# Fitting a small helical binder to the loops of a blue copper protein

How do you grip a surface where charged, polar and greasy side chains sit side by side? Arginine, glutamine, leucine and proline share the loops of this site, and a binder must cover the nonpolar parts while compensating the polar ones for any water it displaces.

The target is a blue (type 1) copper domain-containing protein from Halobacteria, and the binder is a 74-residue miniprotein. Every structure and every effect on binding described here is computed rather than measured.

Target sequence: MTIEMERRTFVRGIGAVTVAGALAGCSGGGNGDGDGGGDTTTTSGDGGGEATASVPSEVDTYLNDNDARLYNGNAVDETGNDTVTVSVGAGEQNYAFDPAAVKISTGTTVEWAWGGDLQHNVVATDGTFESERYTSPGVNFSYTFEEAGNYTYYCTPHRQLGMHGAIIVE

Starting binder: NYELRLILRRLREYQRQGRPMTDDELDEIAKELKKVDKGGRIWNRVSPLIARPYGFDAKELLRKMIEIFEEALQ

A model of the two together, with the target as the first chain:
């Protein structure tokens, strides 16, 4: 059972845990299933897992049609937070947005934080926002979402390699 | 196959223009290639060139893509 950073960190995803059935992993009240863990103490915790939200059909279609990396059919629910961070250059091959889909409240600022060593940008499909291209790590772009709606976006150089995301604003 | 040869012809036309492909042109080529290249024989060699910063410019990318197509379609 070698888990390095224990499953706590993003462990909610070790699936393995819940095994399979009714996917209690996420069932049972989050912790209602009786399993969960934050960082480093798997099984341990409670709200260690990320809260999830359903994804509007147009966002789900966009992300699936473009093979969005790290998208699993759900959004991470960040409603009520003033600032949310999305990692740029995530995943094993360094061309994913993590989380791929995020739900926020109007007025929330999203900060895109570059990691890895590939060149990326953040470009809204509807033209609402577009960053420059960067290779250096750090928060290189942010945007405050004042209007509710669905905002899909991509990285230009990695567009055909699955680098897509979405911000769902309510 | 015929569709792959059409893509190669477009790449050669871009090369003759003497300028790098635009992001839109490259995107269209990649999209069509993924659609018609069953099994990924060409795509698996092209996609790493698109994905990583290399020590070559966009004209070099185009030249390498053409070489890959030519090898595969001989």
């Amino acid at each position: 059972m070698t888990i390095e950073m224990e499953r706590r960190t993003f462990v909610r995803g070790i699936g393995a845990v819940t095994v399979a059935g009714a996917l209690a992993g996420c069932s049972g009240g989050g912790n209602g299933d009786g399993d969960g863990g934050g960082d480093t103490t798997t099984t341990s915790g409670d709200g260690g897992g990320e809260a999830t939200a359903s994804v509007p059909s147009e966002v789900d279609t966009y992300l699936n049609d473009n093979d969005a990396r790290l998208y699993n059919g759900n959004a991470v629910d960040e409603t009520g937070n003033d600032t949310v961070t999305v990692s740029v250059g995530a995943g094993e091959q360094n061309y994913a947005f993590d989380p791929a889909a995020v739900k926020i409240s109007t007025g929330t600022t999203v900060e895109w934080a570059w990691g890895g060593d590939l060149q990326h940008n953040v470009v809204a499909t509807d033209g609402t926002f577009e960053s420059e291209r960067y290779t250096s790590p750090g928060v290189n772009f942010s945007y405050t979402f004042e209007e509710a709606g669905n905002y899909t976006y991509y990285c230009t150089p990695h567009r055909q390699l699955g680098m897509h995301g979405a911000i769902i604003v309510e | 196959n015929y569709e792959l040869r059409l893509i190669l012809r477009r790449l050669r036309e871009y090369q003759r223009q003497g300028r790098p492909m635009t992001d839109d042109e490259l995107d269209e080529i990649a999209k069509e290639l993924k659609k018609v290249d069953k099994g990924g024989r060409i795509w698996n060699r092209v996609s790493p060139l698109i994905a990583r910063p290399y020590g070559f410019d966009a004209k070099e990318l185009l030249r390498k893509m053409i070489e890959i197509f030519e090898e595969a379609l001989q």

On the binder's helix 2, Asp23 forms a salt bridge with target Arg133, while Asp27, Ala30, Lys31 and Lys34 surround target Gln160. On helix 3, Trp43, Ala51 and Arg52 rest against target Leu161, Tyr95 and Leu118, respectively.

## Helix 2 and target Gln160

How does the D27E+K31R+K34M mutant bind compared with the starting design? It is predicted to bind far more weakly. All three original residues touch target Gln160, with Asp27 and Lys34 supplying hydrogen bonds. Methionine cannot replace lysine as a donor, but the mutant has no reliable pose, so no single mutation can be blamed.

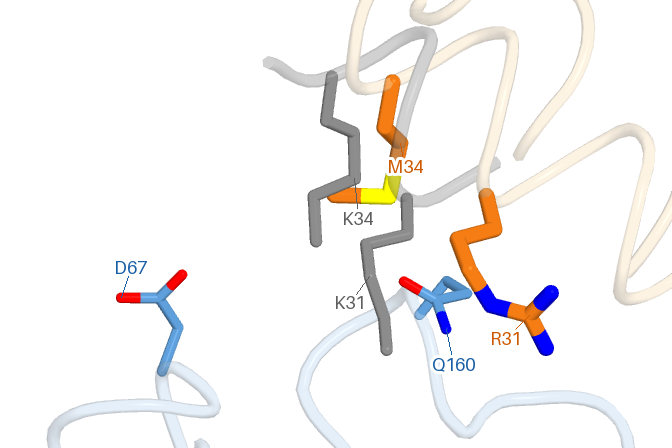
K34M and K31R near target Asp67 and Gln160, with old side chains in gray, new ones in orange and target residues in blue. Throughout, dashed lines are the polar contacts of just the one model drawn; the text follows the consensus of the predictions, so the two can differ.

Does D27E alone damage the interface? Yes, predicted binding suffers badly, and again the binder cannot be placed with confidence. Glutamate keeps the charge but adds a methylene, which suggests that the shorter aspartate fits better beside target Gln160.

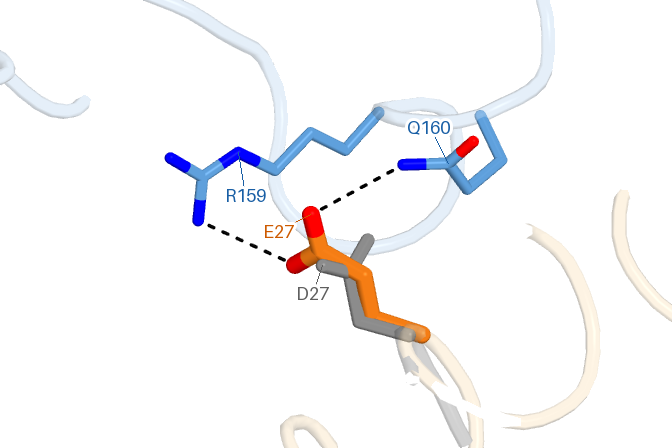
D27E beside target Arg159 and Gln160.

## Across the face of helices 2 and 3

Does the binder do better with L26M+A30L+I50V? Yes, modelled binding improves, making this the best design so far. Leu30 offers target Gln160 more surface than alanine, and Val50 settles against target Leu161, which isoleucine only grazes. Position 26 makes no lasting target contact either way. Closer packing may explain the gain, though the credit cannot be divided.

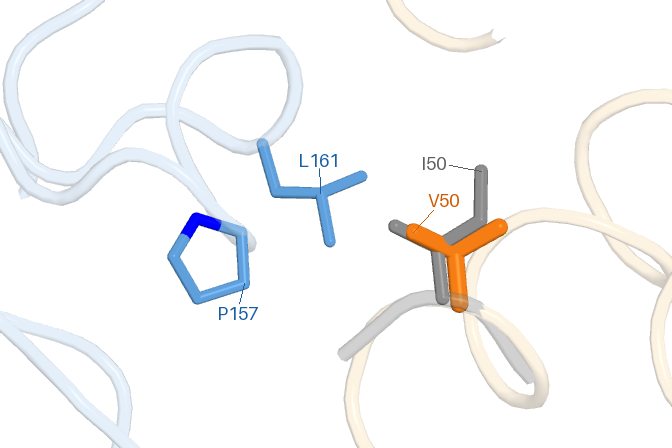
I50V near target Pro157 and Leu161, with the old binder laid onto the new pose.

What should we expect from T22L+D23Y+K31Y? Binding is expected to fall sharply. The binder docks differently, with Tyr23 hydrogen-bonding to target Gln119 and touching Thr156 and Pro157. Tyr31 still meets target Gln160, and loop position 22 stays out of the interface. The new contacts may be a poor exchange for Asp23's salt bridge to target Arg133.

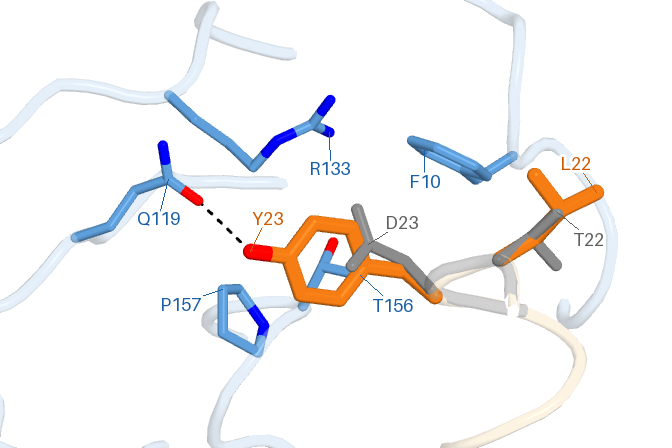
D23Y and T22L with target residues including Gln119, Arg133, Thr156 and Pro157, the old binder laid onto the new pose.

How does V50W compare with the best design so far? Its computed binding is much weaker. Valine's packing against target Leu161 is lost, the binder shifts, and tryptophan merely brushes target Pro157 and His158. The indole ring is probably too bulky here.

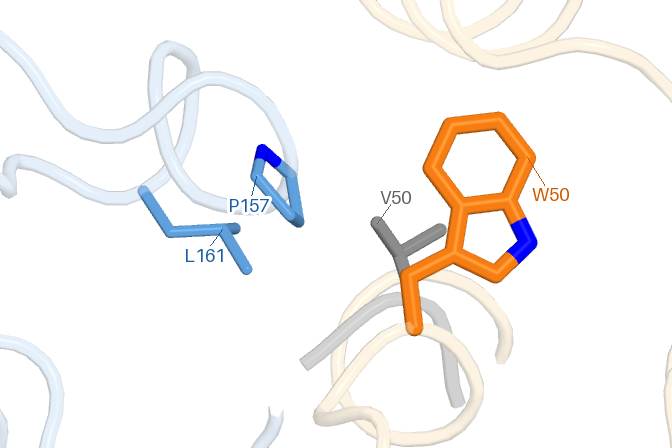
V50W beside target Pro157 and Leu161.

Does D23A+D24E+K31P harm the interface? Yes, severely, according to the prediction, which finds no dependable pose. Alanine removes the charge that pairs with target Arg133, and proline may distort helix 2 where Lys31 meets target Gln160. Asp24 has no regular target contact to lose.

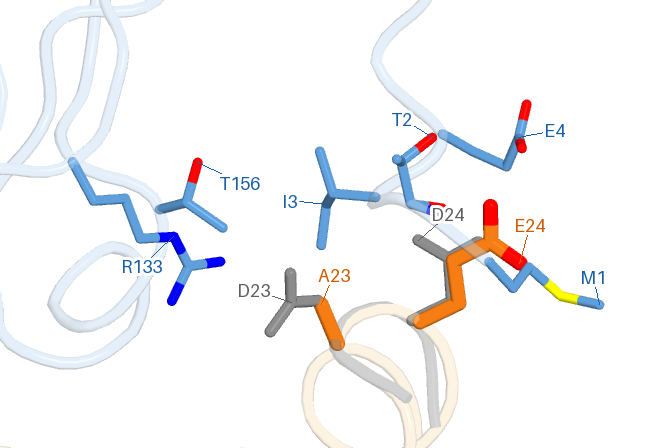
D23A and D24E laid onto the earlier pose, near target Met1 through Glu4, Arg133 and Thr156.

Is binding better with D23R? No, it is predicted to be far worse, with no convincing placement. A positive side chain replaces the partner of target Arg133, itself positive. Together with the tyrosine and alanine mutants, this argues that position 23 needs its negative charge.

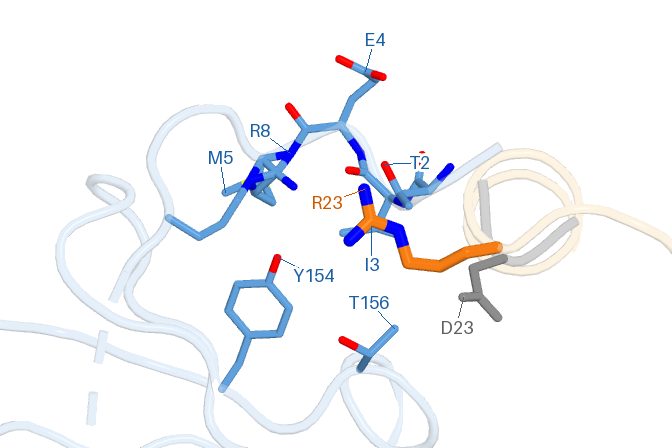
D23R laid onto the earlier pose, with target residues including Arg8, Tyr154 and Thr156.

What is the expected effect of D27Q+K34E+S47Q? A large loss of binding, with the pose left uncertain. Ser47 only skims target Leu161, whereas Asp27 and Lys34 both hydrogen-bond to target Gln160. Neutralizing one of that pair and reversing the other's charge is a plausible cause.

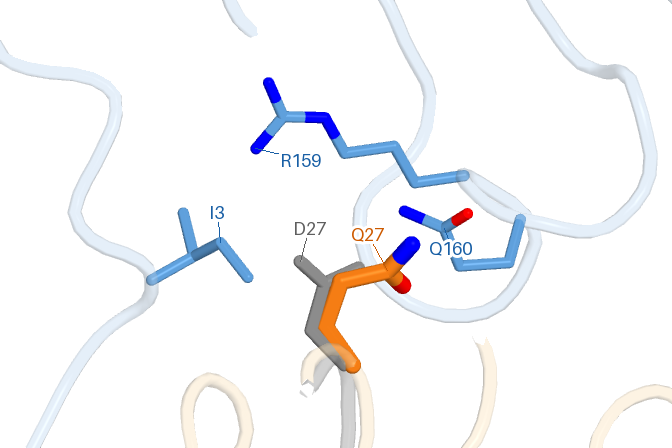
D27Q laid onto the earlier pose, near target Ile3, Arg159 and Gln160.

## The end of helix 3 and its neighbors

How does the P53M mutant bind? More tightly in the model, so it becomes the best design so far. Neither proline nor methionine keeps contact with the target, but the pose shifts, bringing binder Tyr54 onto target Pro157 and binder Phe56 onto target Gln119 and Thr135. Removing proline's backbone constraint may let these rings settle.

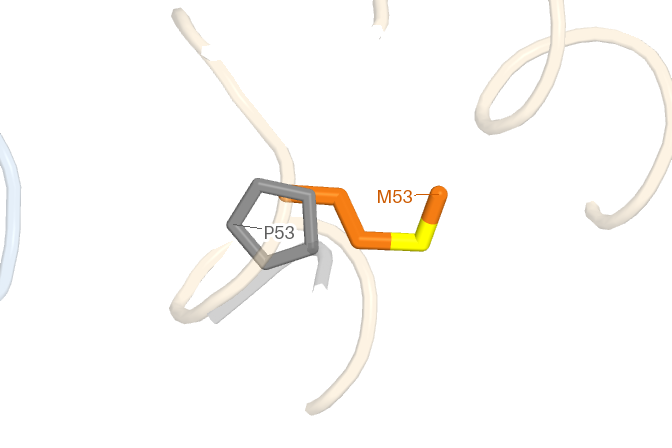
P53M, with no target residue close enough to draw.

Does D27N+S47D+Y54F hurt the interface? Yes, computed binding drops steeply. Asp47 gains a hydrogen bond to target Tyr95, and Phe54 stays on target Pro157. However, Asn27 and Lys34 each lose a hydrogen bond to target Gln160, with the lysine now pairing with target Asp67. The gains apparently cannot offset that disruption.

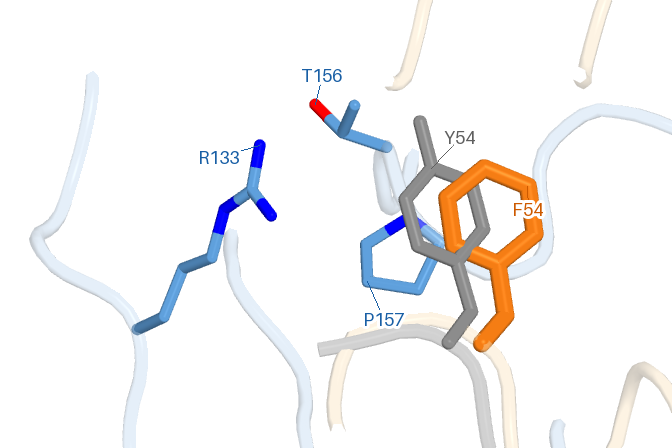
Y54F near target Arg133, Thr156 and Pro157.

Does F56E improve binding? No, the prediction is about the same, and Phe56 stays. Ring packing against target Leu118, Gln119 and Thr135 gives way to a hydrogen bond with Gln119, seemingly an even trade.

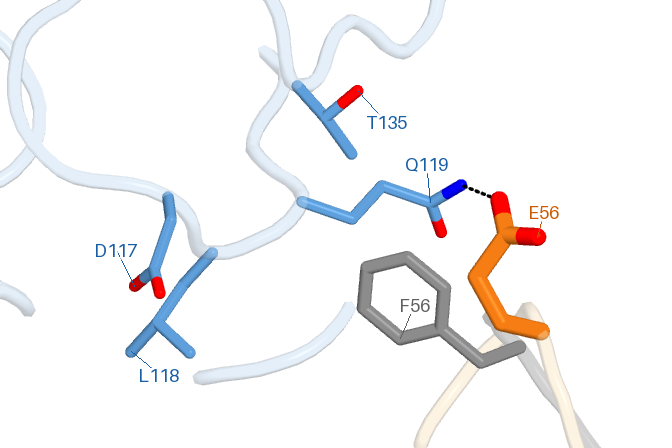
F56E among target Asp117, Leu118, Gln119 and Thr135.

What should L30V+S47Q+Y54F do to binding? It is expected to weaken it greatly. Val30 and Phe54 keep their predecessors' partners, Gln47 engages target Tyr95 and Leu161, and binder Asp27 and Arg52 gain salt bridges to target Arg159 and Asp117. Yet Asp27 and Lys34 each lose a hydrogen bond to target Gln160, which may matter more. Y54F also appears in the earlier mutant that loses these bonds, but is never tested alone.

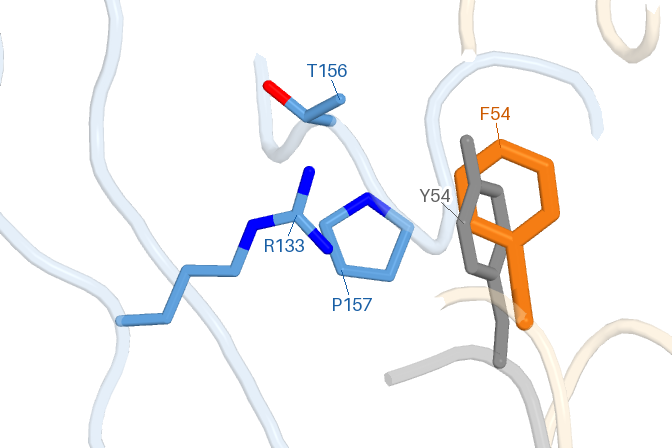
Y54F in this combination, with target Arg133, Thr156 and Pro157.

How does L30Q+K31S+G55Q compare with the best design so far? Its predicted binding is similar, and it is not carried forward. Gln30 still lies against target Gln160, Ser31 hardly reaches it, and Gln55 finds no steady partner. Binder Lys34 and Phe56 lose packing, perhaps balanced by Arg52 engaging target Asp117 and Leu118, and Met53 meeting target Pro157.

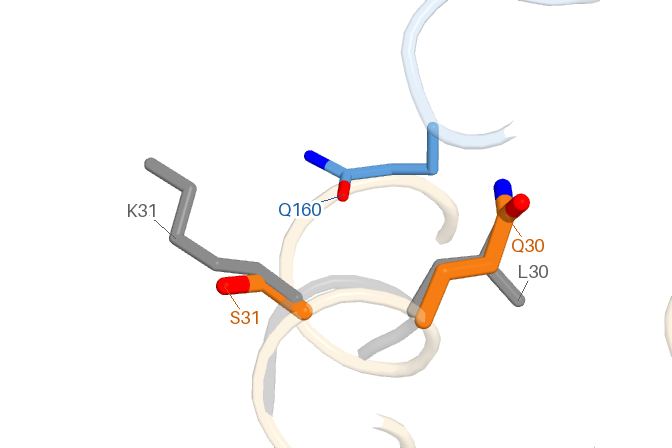
L30Q and K31S around target Gln160.

## The supporting helices and the interface rim

Does Q15R+A58I+K59E damage the interface? No, it is predicted to benefit binding, and all three mutations are kept. These positions, on helices 1 and 4, have no lasting target contact before or after. Binder Asp27 gains a salt bridge to target Arg159 while keeping its hydrogen bond to target Gln160, and Lys34 loses some packing. The contacts do not explain how the mutations cause this.

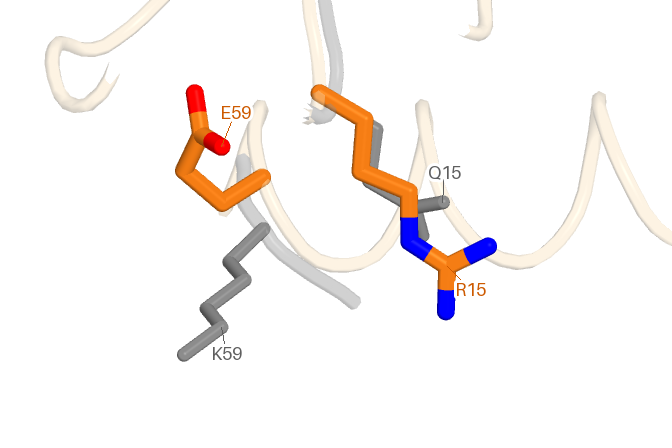
Q15R and K59E, with no target residue close enough to draw.

Is binding better with D27E+Y54K+G55N? No, it is modelled as far worse. Here Glu27 keeps the bonds to target Arg159 and Gln160, but the pose shifts and binder Lys34 loses a hydrogen bond to Gln160. Lys54 trades tyrosine's packing on target Pro157 for a backbone hydrogen bond with target Gln119, while Asn55 loses glycine's bond to that residue. D27E is a suspect given its effect alone, though the helix 3 changes may contribute.

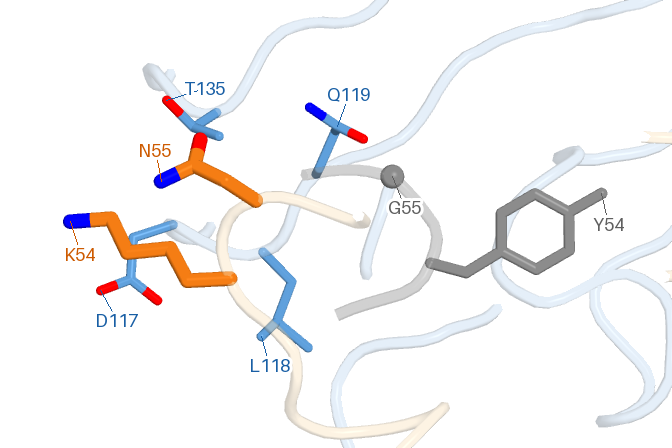
Y54K and G55N near target Asp117, Leu118, Gln119 and Thr135, with the old binder laid onto the new pose.

## What this target wants

The best design overall combines L26M+A30L+I50V, P53M and Q15R+A58I+K59E. It has a confidently modelled interface and is predicted to bind far better than the start.

Final binder: NYELRLILRRLREYRRQGRPMTDDEMDEILKELKKVDKGGRIWNRVSPLVARMYGFDIEELLRKMIEIFEEALQ

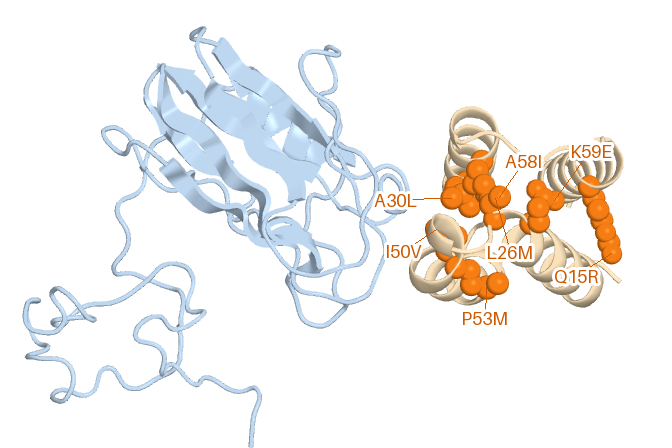
The final complex, with the target pale blue, the binder pale orange and side chains that differ from the start as orange spheres.

The predictions favor precise polar contacts from binder helix 2: aspartate at 23 for target Arg133, aspartate at 27 for target Arg159 and Gln160, and lysine at 34 donating hydrogen bonds to Gln160. Leu30 and Lys31 add packing, though glutamine and serine are tolerated there in one combination.

From helix 3 they favor well-fitted nonpolar groups: Trp43 and a compact Val50 on target Leu161, Ala51 on target Tyr95, and Tyr54 on target Pro157. The backbones of Ala51 and Gly55 hydrogen-bond to target His158 and Gln119. Methionine is preferred to proline at 53, while 56 accepts phenylalanine or glutamate.

They argue against removing the negative charge at 23, lengthening Asp27, putting tryptophan at 50, or gaining contacts elsewhere at the cost of the hydrogen bonds to target Gln160.